The target was the tRNA threonylcarbamoyladenosine biosynthesis protein TsaE from Planctomycetota.

Target sequence: MNILRENRDDLSSTTLHMQTRGVEETVMLGNRIGALLQPSDVIALIGQLGAGKTHLVKGIAEGVGIKDRSVVTSPSYILMNHYRGKLPIYHFDAYRLESPEEMYDIDCMEFFWGDGVSVIEWADKIMECLPDEHINITMETINNTTRDILISYSGERHKDFMKGLRVMLSA

Starting nanobody, numbered sequentially along the chain: EVQLVESGGGVVQPGGSLRLSCVASRITVSTHPMAWYRQTPGNQRDWLATIESKGKTYYADSVKGRFTVSRDNAKNTVYLQMNSLRPEDTALYYCRDFNLNYWGQGTLVTVSS

Backbone model:
């Protein structure tokens, strides 16, 4: 993994900019993120179709302690998958949503404020539904193997998460 | 240390009302999201309601329209107004500082005829 120079002009304590090369590095980043998550954390995951979003979620599932990450698949047709464990993952995909109303139909707030971690692919379509304090992850394809990744938060809840992630990635 | 002290629980008939209070010390309730949960024996805590620092509120579907979360910044207190109580609302009710993940000791609500 290659940590790019932190943007010191742009809230550098709340933002981490990096690149991954290949699927294995993207999964490893997810593992590091997952190891730092707590109940009721919400991750807004934004990026192009066919990028590494679901690979990142596989890593996150491993990092929170879910034993078989191979069960992680994109829930784009069914809206949400639930991966059971000590810290469960509620994996949403908002790709096909036309309105936030469809999220309310499954009582999404009970997941966001509940006992597990919510990871939402295509979250830009439903930003108004998210808790004000959540983790943003943007993924962009640079080339066949390289992804440009921006991890950010606002407020105070996730500052220890970000501090821990910087330490783990700087090693 | 941060303390959250819940009060206002008690015994009430079905259809009745109660107002729970959560008094905070060593934090300011208006700067952190504050939430209410409840727990029955042998079960995990269920989320009920949240009031965010800017005042936006959220409710679980099971209590929407019956419960209202609010706060009084001058008293550093968060409230849960519970109306139209049902026997299934019987539980130990907890207040939580969401940012610090800190919980109170709980207050018992019993709804029985």
């Amino acid at each position: 993994m290659n940590i790019l120079r932190e943007n010191r002009d742009d809230l550098s304590s709340t933002t981490l900019h990096m690149q991954t090369r290949g699927v294995e590095e993207t999964v490893m980043l997810g593992n590091r993120i997952g190891a730092l998550l707590q109940p009721s954390d919400v991750i807004a995951l934004i990026g192009q179709l066919g990028a590494g979003k679901t690979h990142l979620v596989k890593g996150i599932a491993e990092g929170v302690g879910i034993k078989d990450r191979s069960v992680v698949t994109s829930p784009s047709y069914i809206l949400m998958n639930h991966y059971r464990g000590k810290l469960p993952i509620y994996h949403f995909d908002a790709y096909r949503l036309e309105s936030p109303e469809e999220m309310y139909d499954i009582d999404c707030m009970e997941f966001f404020w509940g006992d597990g971690v919510s990871v939402i692919e295509w979250a830009d379509k439903i930003m108004e539904c998210l808790p004000d304090e959540h983790i943003n992850i943007t993924m962009e394809t640079i080339n066949n193997t390289t992804r440009d990744i921006l991890i950010s938060y606002s407020g105070e809840r996730h500052k220890d998460f970000m501090k821990g992630l910087r330490v783990m990635l700087s090693a | 240390e941060v303390q959250l002290v819940e009060s206002g629980g008690g015994v009430v008939q079905p259809g009745g009302s109660l107002r729970l209070s959560c008094v905070a010390s060593r934090i300011t309730v208006s700067t952190h999201p504050m939430a209410w949960y409840r727990q029955t024996p042998g079960n995990q805590r269920d989320w009920l309601a949240t009031i965010e620092s800017k005042g936006k509120t959220y409710y679980a579907d099971s209590v929407k329209g019956r419960f209202t979360v609010s706060r009084d910044n001058a008293k550093n207190t968060v409230y849960l107004q519970m109306n139209s109580l049902r026997p299934e609302d019987t539980a130990l009710y907890y207040c939580r500082d969401f940012n610090l993940n800190y919980w109170g000791q709980g207050t018992l609500v019993t709804v029985s005829s």

Every structure and binding effect here was computed rather than measured.

## Step 1: Y58W

The binder bearing Y58W was predicted to stick better than the starting design, our first reference. In the binder's CDR2, Tyr58 lay against the target's Met109 and Trp113. Tryptophan kept both and also reached Cys129, so its larger ring probably covered more of this hydrophobic patch. The mutation was carried forward.

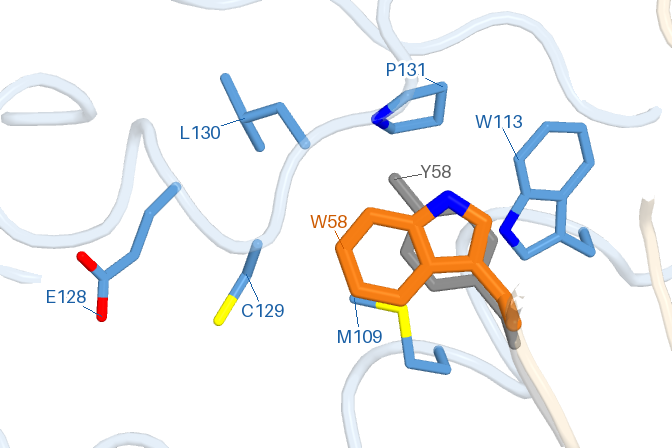
Y58W, with the old side chain in gray, the new one in orange, and target residues including Met109, Trp113 and Cys129 in blue. Each close-up shows one of several predicted models, with close polar atoms joined by dashes; the discussion ignores those that don't recur across predictions.

## Step 2: F98Y

For F98Y, in CDR3, the prediction was a gain of affinity. Like phenylalanine, tyrosine rested against the target's Ser40, Trp113 and Arg157 and made a backbone hydrogen bond to Arg157. It added bonds to Arg157 and to the backbones of Ser40 and Glu133, suggesting that its hydroxyl suited these polar neighbours. Y58W/F98Y became the reference.

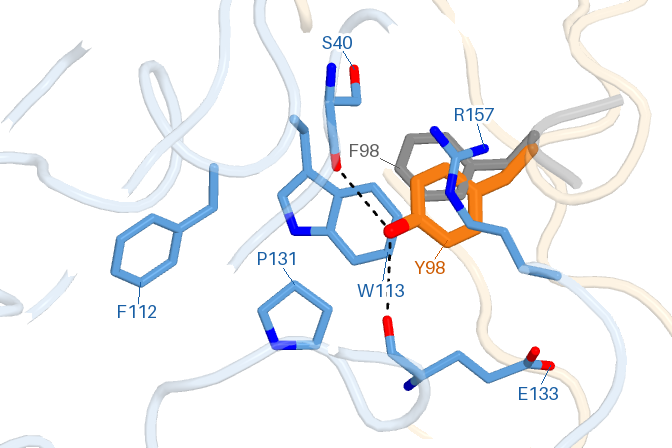
F98Y beside the target's Ser40, Trp113, Glu133 and Arg157.

## Step 3: E52Y

E52Y fell far short of the reference in predicted binding. Glu52, in CDR2, touched the target's Trp113 and Asp132 and hydrogen-bonded to the Asp132 backbone, despite their shared negative charge. With tyrosine, the binder could not be placed reliably, so we can only suspect that the bond was missed. Glu52 stayed.

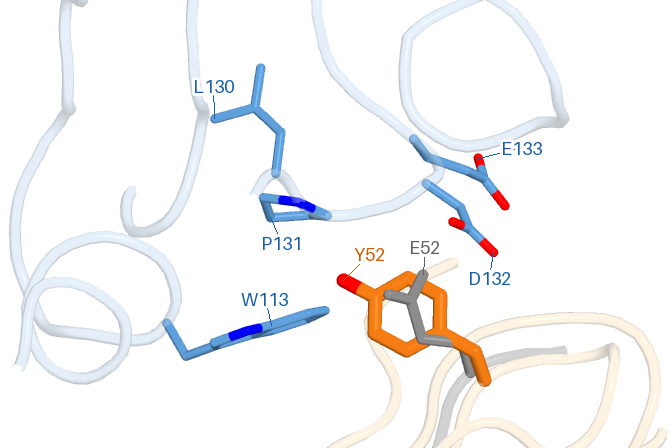
E52Y laid onto the earlier design's pose, near the target's Trp113 and Asp132.

## Step 4: N99L

For modelled binding, N99L was detrimental. In the reference, Asn99 of CDR3 hydrogen-bonded to the target's Glu133 and leaned on Arg157. Leucine lost that bond and lay against Glu156 and Arg157. A bulkier, greasy side chain may have been a poor match for such charged surroundings, and the mutation was dropped.

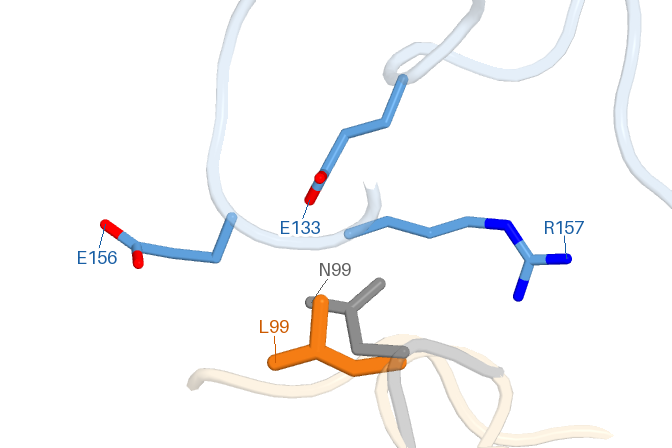
N99L with the target's Glu133, Glu156 and Arg157.

## Step 5: W58L

With W58L, the binder was predicted to hold the target far less firmly. By now its Trp58 spanned the target's Tyr104, Met109, Trp113 and Cys129, whereas the leucine variant yielded no trustworthy pose. Hydrophobicity alone was apparently not enough without a broad aromatic face. Trp58 was retained.

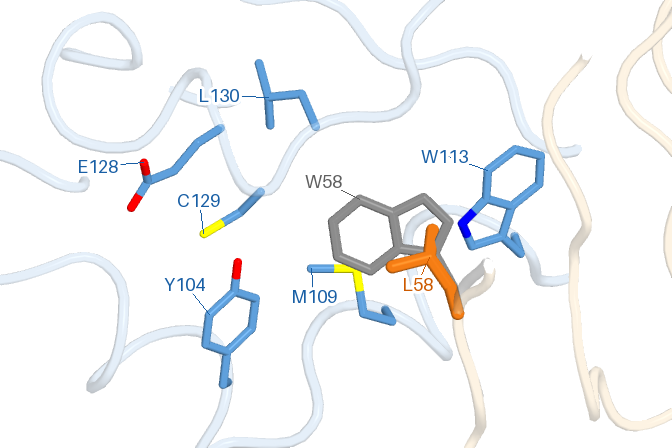
W58L superimposed on the earlier design's pose, among the target's Tyr104, Met109, Trp113 and Cys129.

## Step 6: N101H

The binder bearing N101H was expected to stick far worse than the reference. Asn101, in CDR3, only grazed the target's Gln38 and Pro39. Histidine settled against Gln38, but the binder's Arg96 and Tyr98 lost their hydrogen bonds to the target backbone at Pro39 and Glu133, respectively. Perhaps the ring had disturbed the rest of the loop. The mutation was discarded.

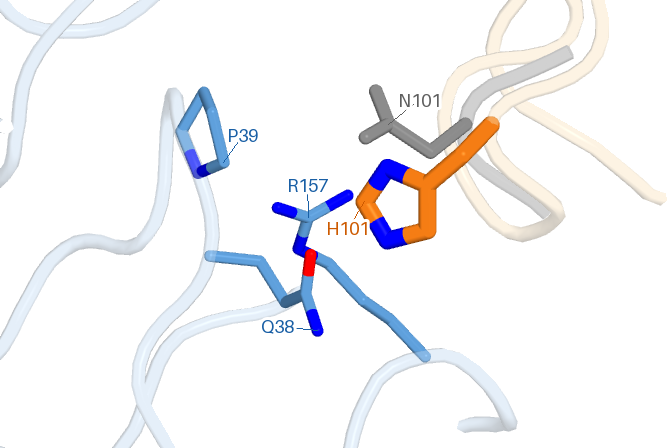
N101H near the target's Gln38, Pro39 and Arg157.

## Step 7: Y98G

For Y98G, the predicted outcome was a loss of affinity. Of all the tyrosine's contacts, glycine preserved only the backbone hydrogen bond to the target's Arg157. The binder's Trp58 also came away from the target's Trp113 and Cys129, and its Asn99 stopped bonding to Glu133. Lost packing and a floppier loop were plausible causes. The reference was unchanged.

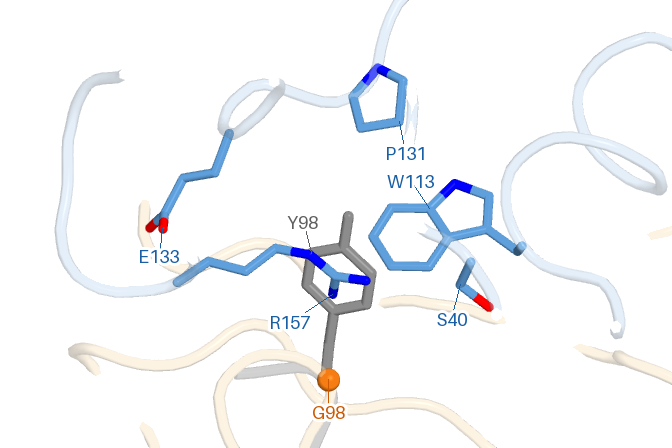
Y98G with the target's Ser40, Trp113, Glu133 and Arg157.

## Step 8: Y98P

Y98P outperformed the reference in predicted binding. Proline gave up the tyrosine's extra hydrogen bonds but still touched the target's Trp113 and kept the backbone bond to Arg157. Elsewhere on the binder, Asn99 gained a hydrogen bond to Arg157 and Arg96 no longer sat near that like charge, although Ala60 lost contact with the target's Glu110.

Why might proline differ so from glycine? Its ring restrains the backbone and offers a small hydrophobic surface, so it may have held CDR3 in a suitable shape. The design with Trp58 and Pro98 became the reference.

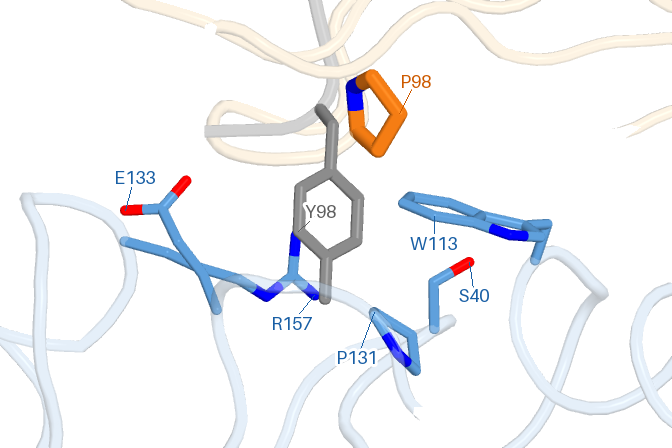
Y98P beside the target's Trp113, Glu133 and Arg157.

## Step 9: N99S

For predicted binding, N99S was roughly neutral. Serine stayed against the target's Arg157 but lost the asparagine's hydrogen bonds to Glu133 and Arg157, and the backbone bond from the binder's Pro98 went too. These bonds seemed to be worth little on balance, perhaps because water could replace them. The reference kept Asn99.

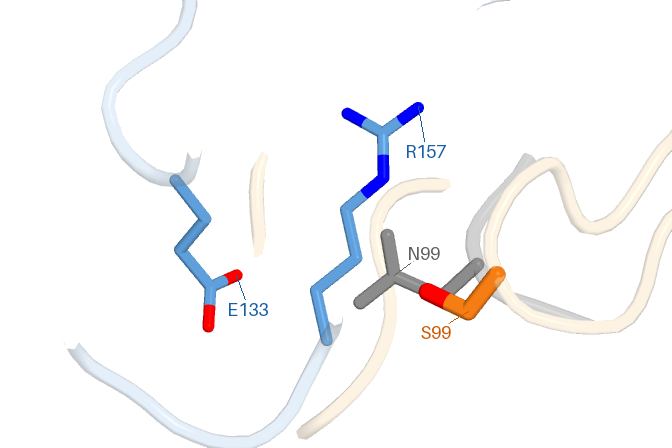
N99S with the target's Glu133 and Arg157.

## Step 10: R96L

With R96L, the modelled binder held the target much less firmly. Arg96, in CDR3, hydrogen-bonded to the target's Ser40 and the backbone of Pro39, while leucine made no lasting contact. The position likely needed arginine's reach and hydrogen-bond donors, and Arg96 remained.

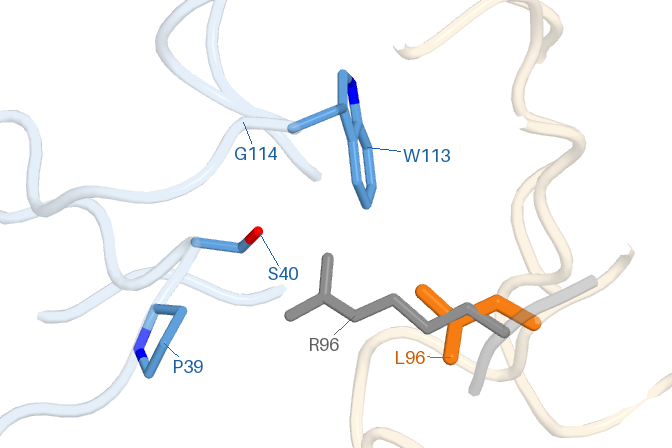
R96L near the target's Pro39, Ser40 and Trp113.

## Step 11: T50I

The binder bearing T50I was predicted to stick less well than the reference. Either residue at this CDR2 position touched the target's Trp113. With isoleucine, however, the binder's Pro33 and Trp58 lost contact with Trp113, and its Glu52 with the target's Pro131. The extra bulk probably held these neighbours off the surface, and the mutation was set aside.

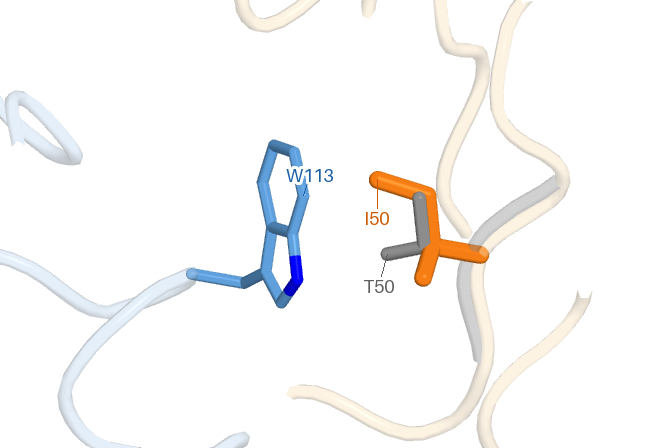
T50I against the target's Trp113.

## Step 12: E52I

For E52I, the prediction was a large loss of affinity. In the reference, the binder's Glu52 lay along the target's Trp113, Pro131 and Asp132 and bonded to the Asp132 backbone. An isoleucine side chain cannot make that bond, though without a dependable pose for the variant this explanation remained tentative. The reference stood.

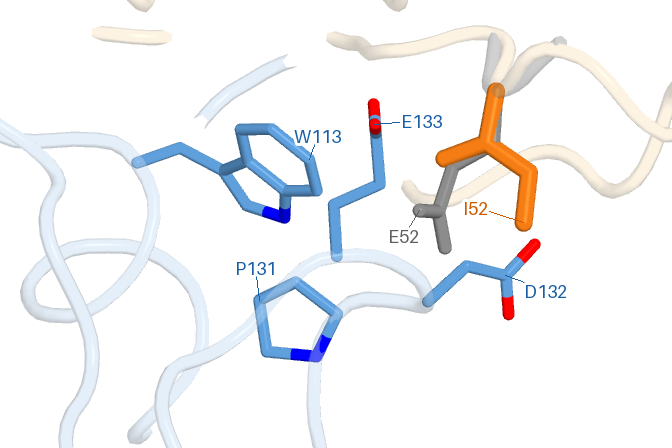
E52I laid onto the earlier design's pose, by the target's Trp113, Pro131 and Asp132.

## Step 13: T50S

T50S about matched the reference in computed binding. Serine touched the target's Trp113 as threonine had, suggesting that the methyl group was dispensable and that the position tolerated shrinking better than growing. Thr50 stayed in the binder.

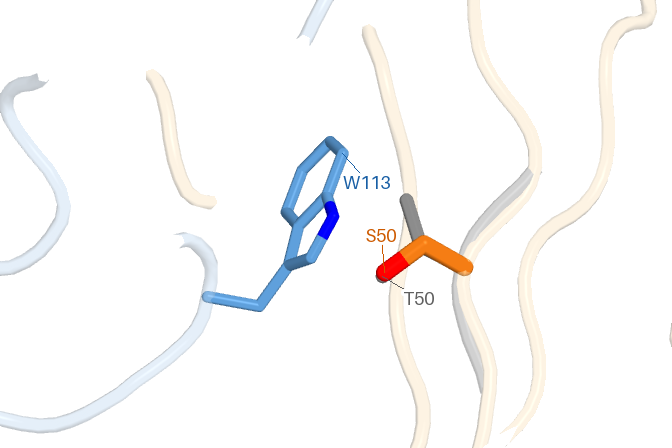
T50S next to the target's Trp113.

## Step 14: E52H

For predicted binding, E52H was strongly detrimental. No reliable pose emerged, so we could not see what became of the contacts with the target's Trp113, Pro131 and Asp132. Histidine can form hydrogen bonds, which suggested that glutamate's shape or charge mattered beyond simple polarity. The mutation was not kept.

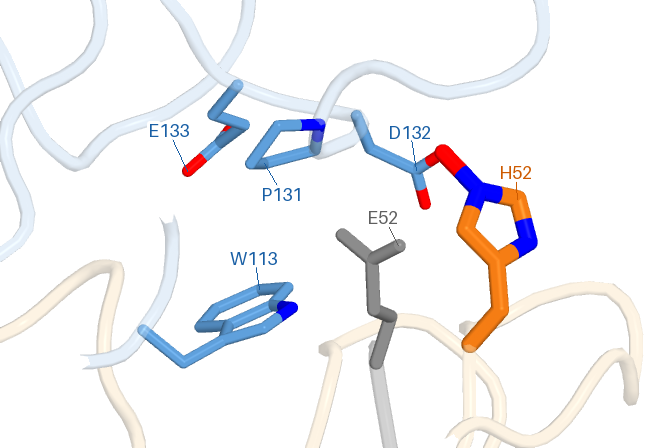
E52H with the target's Trp113, Pro131 and Asp132.

## Step 15: N99D

With N99D, the binder was expected to hold the target about as firmly as before. Aspartate still touched the target's Arg157, but lost the asparagine's hydrogen bonds and brought a like charge near Glu133. The binder's Pro98 lost its bond to Arg157, and its Trp58 parted from the target's Cys129. New backbone bonds from Pro98 and Asp99 to the target's Gln38 may have compensated. Asn99 was retained.

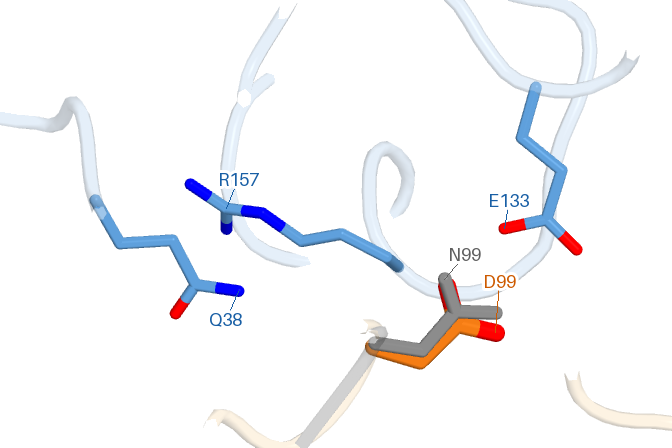
N99D among the target's Gln38, Glu133 and Arg157.

## What the predictions favored

The best design came from step 8. It carried Y58W/F98P relative to the start and was predicted to bind far better than that design, with a confidently modelled interface.

Final sequence: EVQLVESGGGVVQPGGSLRLSCVASRITVSTHPMAWYRQTPGNQRDWLATIESKGKTWYADSVKGRFTVSRDNAKNTVYLQMNSLRPEDTALYYCRDPNLNYWGQGTLVTVSS

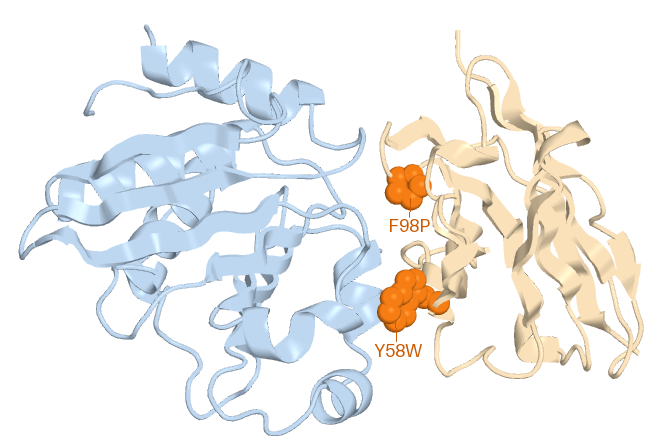
The whole final complex, with the target in pale blue, the binder in pale orange and the side chains changed by Y58W/F98P as orange spheres.

So what did this target want? The predictions favored a binder that surrounded the target's Trp113, here with Pro33, Trp47, Thr50, Glu52, Trp58 and Pro98, while framework Tyr37 bonded to its backbone. On the binder, they preferred a broad aromatic at 58, a small threonine or serine at 50, and proline at 98, with tyrosine the runner-up. They also favored two polar anchors: Glu52 for the target's Asp132 backbone, despite the like charge, and Arg96 for the target's Pro39 and Ser40. Binder position 99 accepted each small polar residue tried.

The predictions argued against leucine at 58, 96 or 99, isoleucine at 50, glycine at 98, histidine at the seemingly peripheral 101, and every replacement tried for Glu52.